The starting design was a nanobody that sat against a mostly helical face of a metal-binding protein from Enterobacteriaceae, making contact chiefly through its CDR1 and CDR2 loops.

Target: MKTGPLNESELEWLDDILTKYNTDHAILDVAELDGLLTAVLSSPQEIEPEQWLVAVWGGADYVPRWASEKEMTRFMNLAFSTYGRYRRASERIPGAV

Starting design: QVQLQESGGGLVQAGDSLRLSCTTSGSLRDIFGFGWFRQAPGEEREFGASIIVFGNTYYADSVKGRFTISRDNAKNTVYLQMNSLKAEDTAVYYCAAATQVETLRVEDFDYWGQGTQVTVSS

Structure prediction before any mutation:
Amino acid sequence: MKTGPLNESELEWLDDILTKYNTDHAILDVAELDGLLTAVLSSPQEIEPEQWLVAVWGGADYVPRWASEKEMTRFMNLAFSTYGRYRRASERIPGAV
Amino acid sequence: QVQLQESGGGLVQAGDSLRLSCTTSGSLRDIFGFGWFRQAPGEEREFGASIIVFGNTYYADSVKGRFTISRDNAKNTVYLQMNSLKAEDTAVYYCAAATQVETLRVEDFDYWGQGTQVTVSS
Repeated sequence: MKTGPLNESELEWLDDILTKYNTDHAILDVAELDGLLTAVLSSPQEIEPEQWLVAVWGGADYVPRWASEKEMTRFMNLAFSTYGRYRRASERIPGAV
Repeated sequence: QVQLQESGGGLVQAGDSLRLSCTTSGSLRDIFGFGWFRQAPGEEREFGASIIVFGNTYYADSVKGRFTISRDNAKNTVYLQMNSLKAEDTAVYYCAAATQVETLRVEDFDYWGQGTQVTVSS
């Protein structure tokens, strides 16, 4: 699993994949992915990867027919790396003893 | 973190069907998939089936067409429907959960249940 911030190449790849499989139901780009993940982590209810990963595409019915397993796996790894980074940042409590 | 409990094992006749259940509890926040593995006496634990969060399913060749993995999110339960059972399906069946996207090998899974015995007599 990827840990740490996505580099320029990885971010461009995510934008390309969101464009490649774009529909009226899917998020448009990496900026919207950031917004989605922020909302997921701000939710009072714990949101599982199954829920937010399909939400990228607008629901289970709109998940791409991936060109390969490698393409799907790379998408999941990069999206989850971003989620994990935001989750770790959100868990810090400044000034806690 | 996540806890897994199998049920539904037992003794059946060759040709019968059996459905195994795996109840999940605890946090699924980092869980990307679930799998069923099996282990016959004197053998290594082997992959049977897996399901990932996008709904894709994967099967070992030895069970393809006979076994179906599924998940009911409302019940936090993963199922293995086993049809046309054979004596060689006799094993302890384990449910497992993965914190990574690949779900084909024993080392891909981080959490394991205690197992349930399935015995198929001819």

Numbering runs sequentially along each chain, without an antibody scheme. CDR1 lay beside target E46, E48 and R87. CDR2 set F54 in a hydrophobic pocket, and CDR3 reached target T73 and M76. All structures and changes in binding were computed, not measured. Each design was made from the best so far, called the reference, and mutations always name binder residues.

The first design combined R29H and Y58N. In CDR1, R29 had touched target E46, Y83 and R87; in CDR2, Y58 had hydrogen-bonded to target E69. The pair appeared detrimental to predicted binding. No reliable pose emerged to explain why.

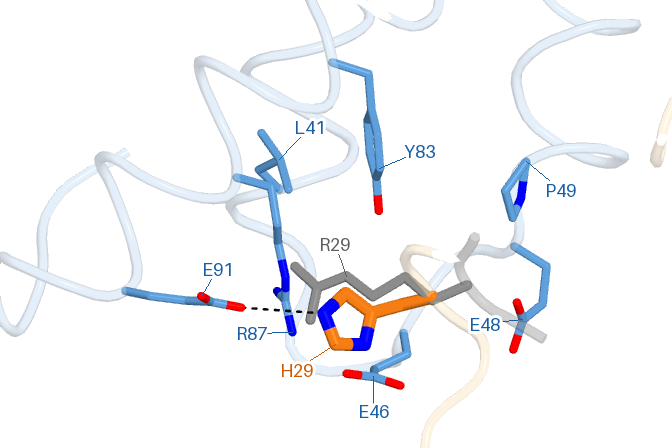
R29H near target E46, Y83 and R87, with the old side chain gray, the new one orange and target residues blue. Only one of the repeated predictions is pictured each time, with dashes for its possible hydrogen bonds; only those that persist from model to model count as bonds in the text.

Next came L28R in CDR1 and N56K in CDR2, where the old residues had rested against target E48 and M72, respectively. With these mutations, modelled binding improved, and the design became the reference. R28 formed a salt bridge with target E48, and K56 with target E69. Complementing these acidic residues probably helped, though neither mutation was tested alone.

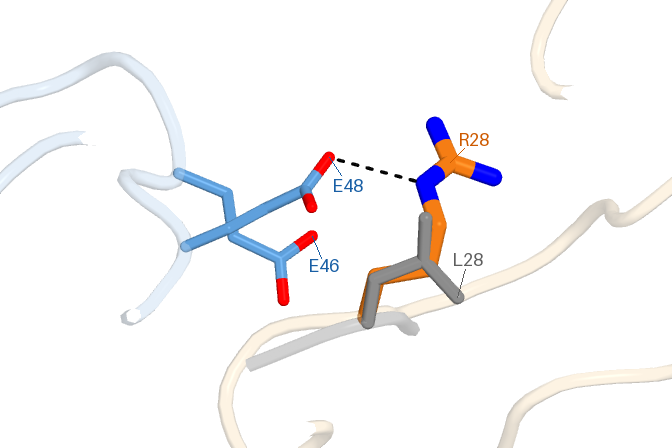
L28R beside target E46 and E48.

R29Q and D30S removed two CDR1 charges near target R87, which R29 had touched and D30 had held in a salt bridge. Per the model, binding moved downward from the reference. Q29 still touched target E46, while S30 hydrogen-bonded to target R87. Losing the salt bridge may have outweighed any relief from separating two arginines.

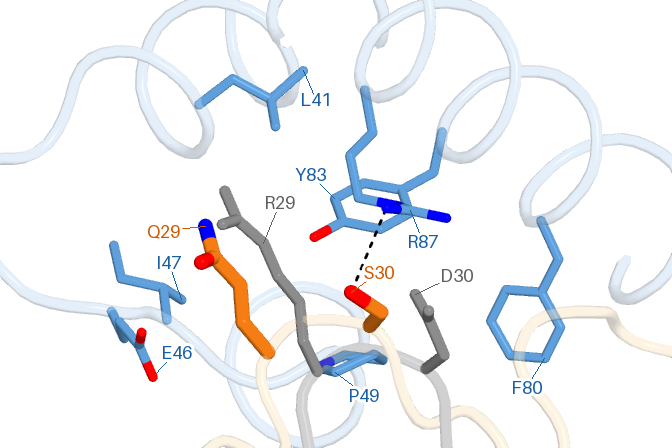
R29Q and D30S with target E46, Y83 and R87.

I31E and F32W altered the hydrophobic part of CDR1. I31 had grazed target P49, and F32 had lain against target P49, L53 and F80. For predicted binding, the pair was strongly detrimental. The pose was uncertain, but a charge and a larger ring might both suit this nonpolar patch poorly.

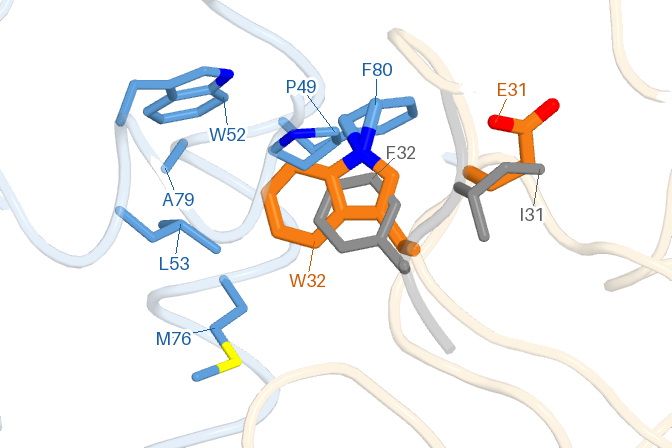
I31E and F32W near target P49, L53 and F80.

R29K was paired with T99S in CDR3. R29 had contacted target E46 and R87, whereas T99 had scarcely reached target F80. The variant was expected to bind about as strongly, and the reference stayed. K29 made backbone hydrogen bonds with target E46 and Y83, and S99 remained peripheral, so these conservative changes apparently preserved what mattered.

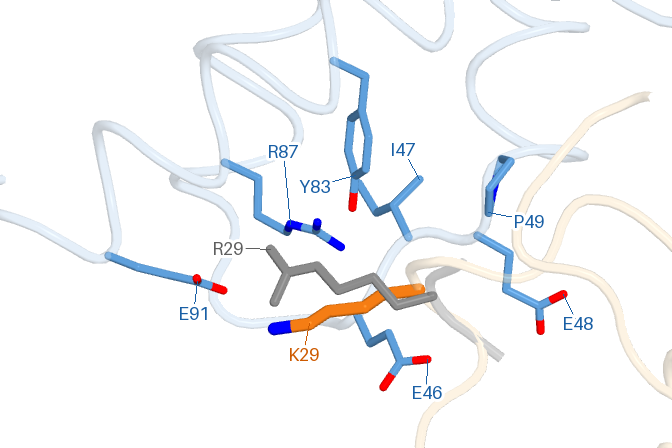
R29K among target E46, Y83 and R87.

R28Y and V101M replaced the arginine paired with target E48 and the CDR3 valine touching target T73 and M76. Computed binding afterward was reduced. Y28 lay against target E48 without a salt bridge, and M101 met target M76 and F80. Binder I52 lost contact with target M76, perhaps because the longer methionine disturbed local packing.

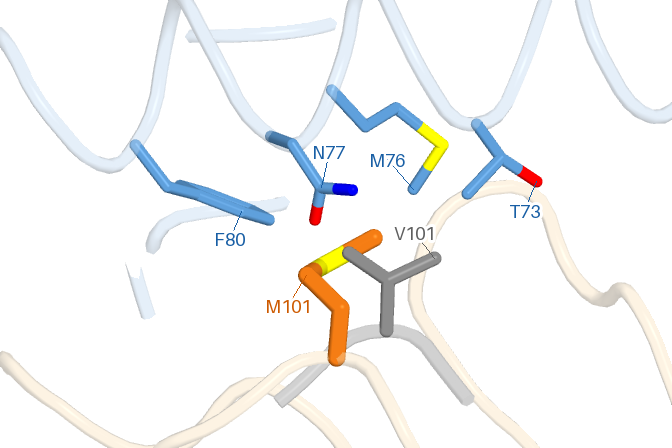
V101M alongside target T73, M76 and F80.

S27R and R28I changed CDR1 neighbours that had made a hydrogen bond to target E46 and a salt bridge to target E48. Together they appeared highly detrimental to modelled binding. Without a dependable pose, the cause remained unclear.

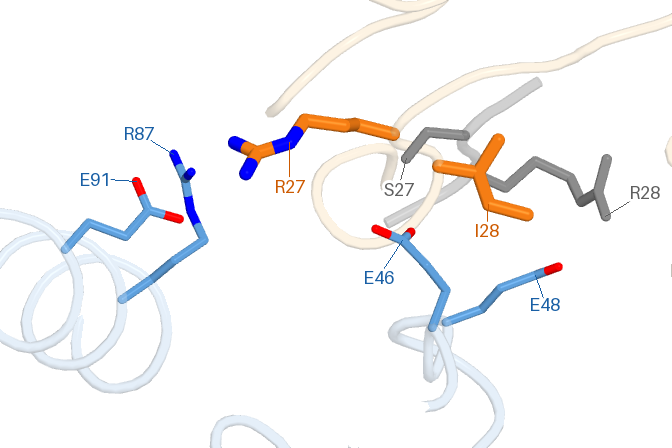
S27R and R28I near target E46 and E48.

S27L removed the same hydrogen-bonding serine, while F54L replaced the ring surrounded by target L53, V54, W57, V63, M72, F75 and M76. With both, predicted binding held steady, leaving the reference in place. L27 leaned on target E46, and L54 filled less of the pocket. A new salt bridge from binder R29 to target E91 may have compensated.

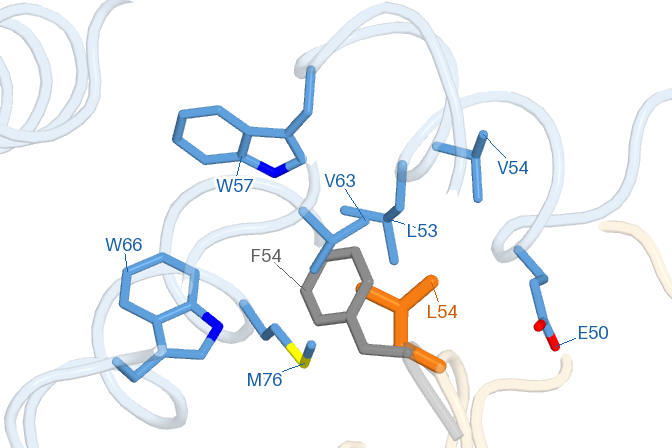
F54L among target L53, W57, V63 and M76.

F54Y added a hydroxyl to that pocket ring, and T99L changed the residue skimming target F80. Per the model, binding moved neither up nor down, and neither was kept. Y54 hydrogen-bonded to target W57 and the backbone of target L53, while L99 stayed marginal. The new bonds may only have repaid the cost of burying a polar group.

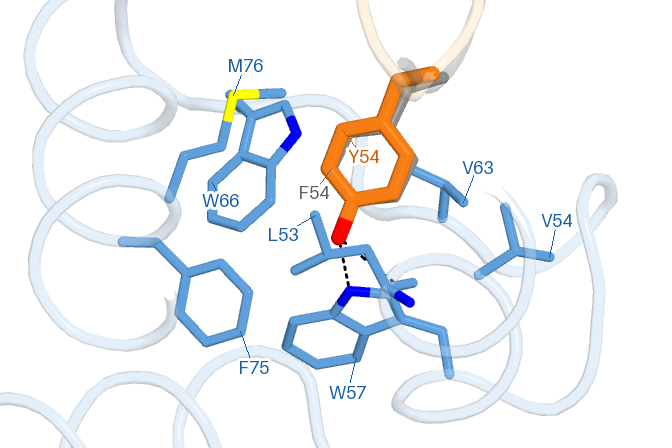
F54Y with target L53, W57 and W66.

R28L gave up the arginine paired with target E48, and V53P replaced a CDR2 valine touching target E50, L53 and M76. For computed binding, the combination was greatly beneficial, and it became the reference, with K56 retained. L28 touched target E48 and made a backbone hydrogen bond to target E46; P53 sat against target E50 and L53. Proline restricts the backbone and may have steadied the loop beside F54, since contacts alone hardly explained the gain.

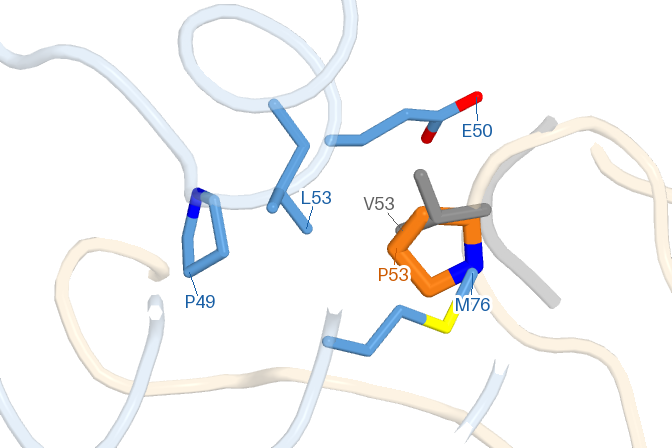
V53P beside target E50, L53 and M76.

R29E reversed a charge beside target E46 and R87, while I52R introduced one where CDR2 had touched target M76. The variant was predicted to bind far less strongly. No trustworthy pose resulted, but repulsion from target E46 and a charge against nonpolar methionine were plausible causes.

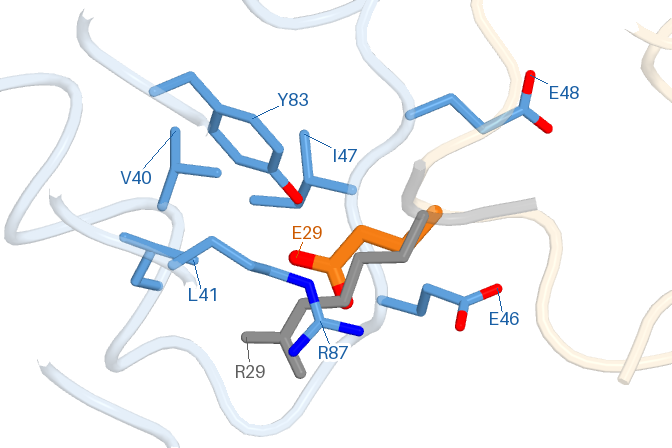
R29E laid onto the earlier design's pose, near target E46, Y83 and R87.

I52P and Y58S changed the CDR2 side chains that had met target M76 and E69, respectively. Modelled binding afterward was sharply reduced. Neither replacement kept a stable contact, and binder F54 lost target V54 and W57. The original residues probably helped seat the loop over the pocket.

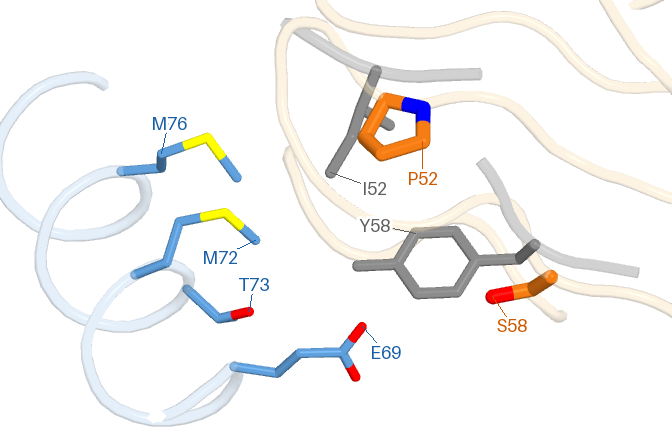
I52P and Y58S with target E69, M72 and M76.

G26H and I31Y enlarged CDR1 residues that had only brushed target E46 and P49. They appeared severely detrimental to predicted binding. The pose shifted: R29 gained a salt bridge to target E48, but S27 and L28 lost their hydrogen bonds to target E46. The loop may have lacked room for added bulk.

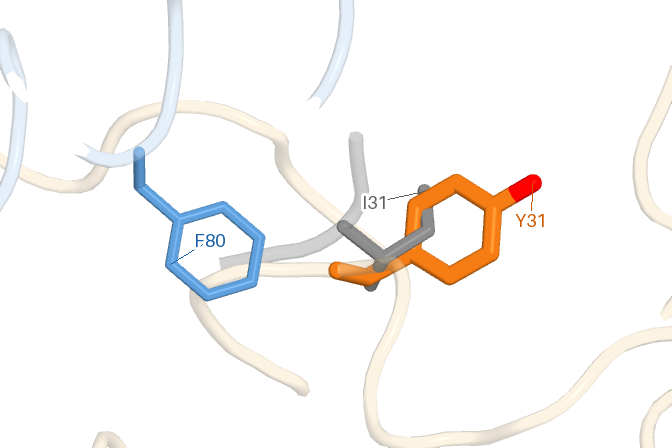
I31Y near target F80, with the old binder laid onto the new pose.

F54Y returned, now with V101N. F54 had occupied the pocket, and V101 had touched target M76 and N77. With this pair, computed binding improved, and both entered the reference. Y54 again hydrogen-bonded to target L53 and W57, while N101 hydrogen-bonded to target N77. The earlier neutral result with tyrosine suggested that the amide pairing contributed, although the background had also changed.

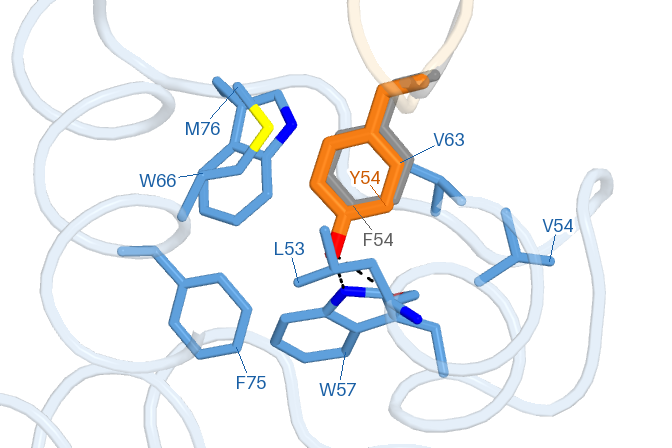
F54Y among target L53, W57, V63 and M76.

R29Q and Y54M replaced the arginine beside target E46, Y83 and R87 and the ring bonded to target L53 and W57. Per the model, binding moved far below the reference. Q29 kept the arginine's contacts, whereas M54 gained a backbone hydrogen bond to target E50 but lost both hydroxyl bonds and some packing. Poorer pocket filling, the lost positive charge, or both could have been responsible.

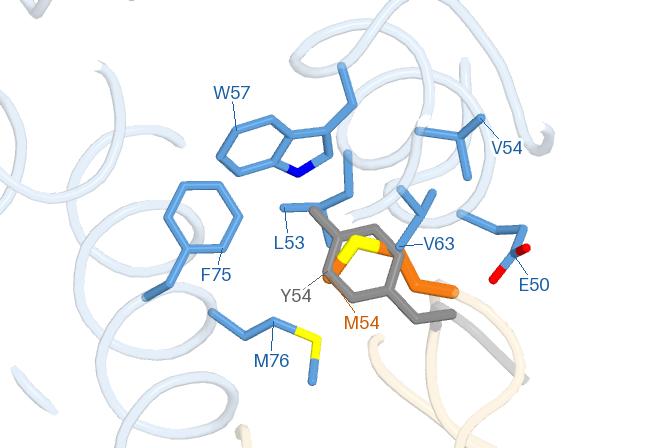
Y54M with target E50, L53, W57 and M76.

P53V and N101V restored starting residues where proline had touched target E50, L53 and M76, and asparagine had bonded to target N77. For predicted binding, this was strongly detrimental. V53 kept those contacts and added target P49, while V101 exchanged the hydrogen bond for packing against target T73 and M76. Loop rigidity or polar pairing apparently mattered more than added contact.

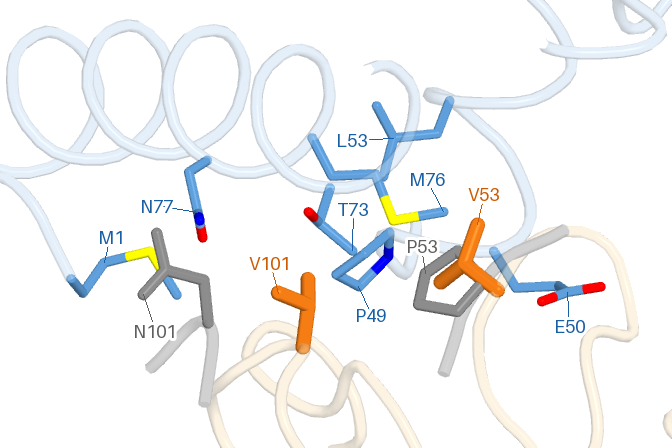
P53V and N101V near target E50, L53, M76 and N77.

L28G and I31V trimmed side chains that had rested on target E48 and grazed target P49. The variant was expected to bind about as strongly and was not adopted. Both new residues made only faint contact, suggesting that bulk was dispensable here. Binder D30 also lost its salt bridge to target R87 without evident cost.

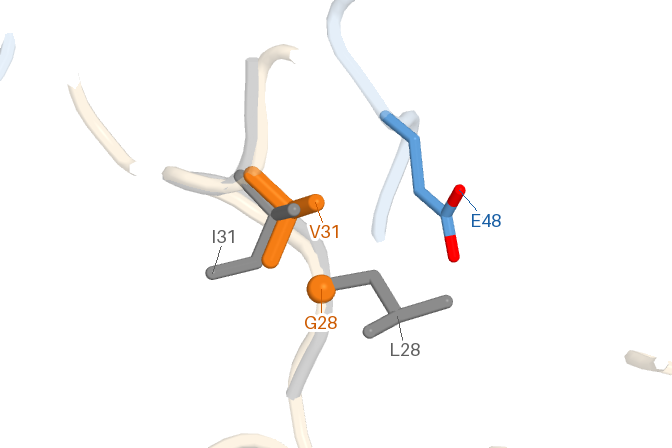
L28G and I31V with target E48.

The best design overall carried V53P, F54Y, N56K and V101N, and was predicted to bind far better than the start, with a confidently modelled interface.

Final design: QVQLQESGGGLVQAGDSLRLSCTTSGSLRDIFGFGWFRQAPGEEREFGASIIPYGKTYYADSVKGRFTISRDNAKNTVYLQMNSLKAEDTAVYYCAAATQNETLRVEDFDYWGQGTQVTVSS

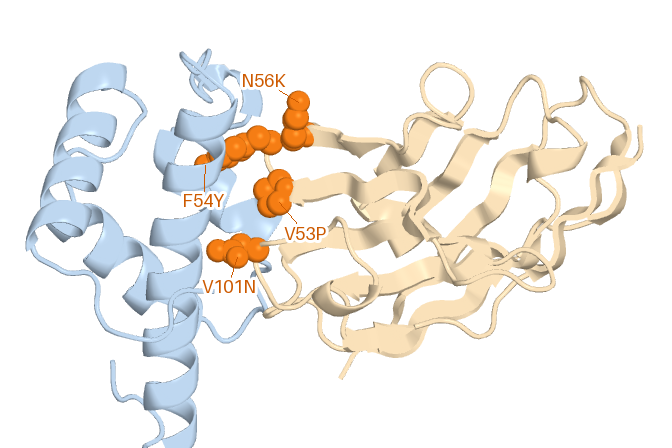
The final complex, with the target pale blue, the binder pale orange and side chains differing from the start as orange spheres.

The predictions favored a binder anchored by CDR2: an aromatic residue at 54 in the pocket around target L53, W57 and M76, supported by proline at 53 and nonpolar isoleucine at 52. Leucine at 54 was tolerated in one background. Around this core they favored polar partners, with K56 and Y58 meeting target E69, N101 meeting target N77, and the unchanged framework residues R71 and N73 meeting target E50. CDR1 fared best with a positive residue at 29, aspartate at 30 and phenylalanine at 32, while position 28 needed no charge. Because mutations came in pairs, the warnings remained tentative, but the predictions argued against charge at 31 or 52, extra bulk at 26, 31 or 32, and small replacements for Y58.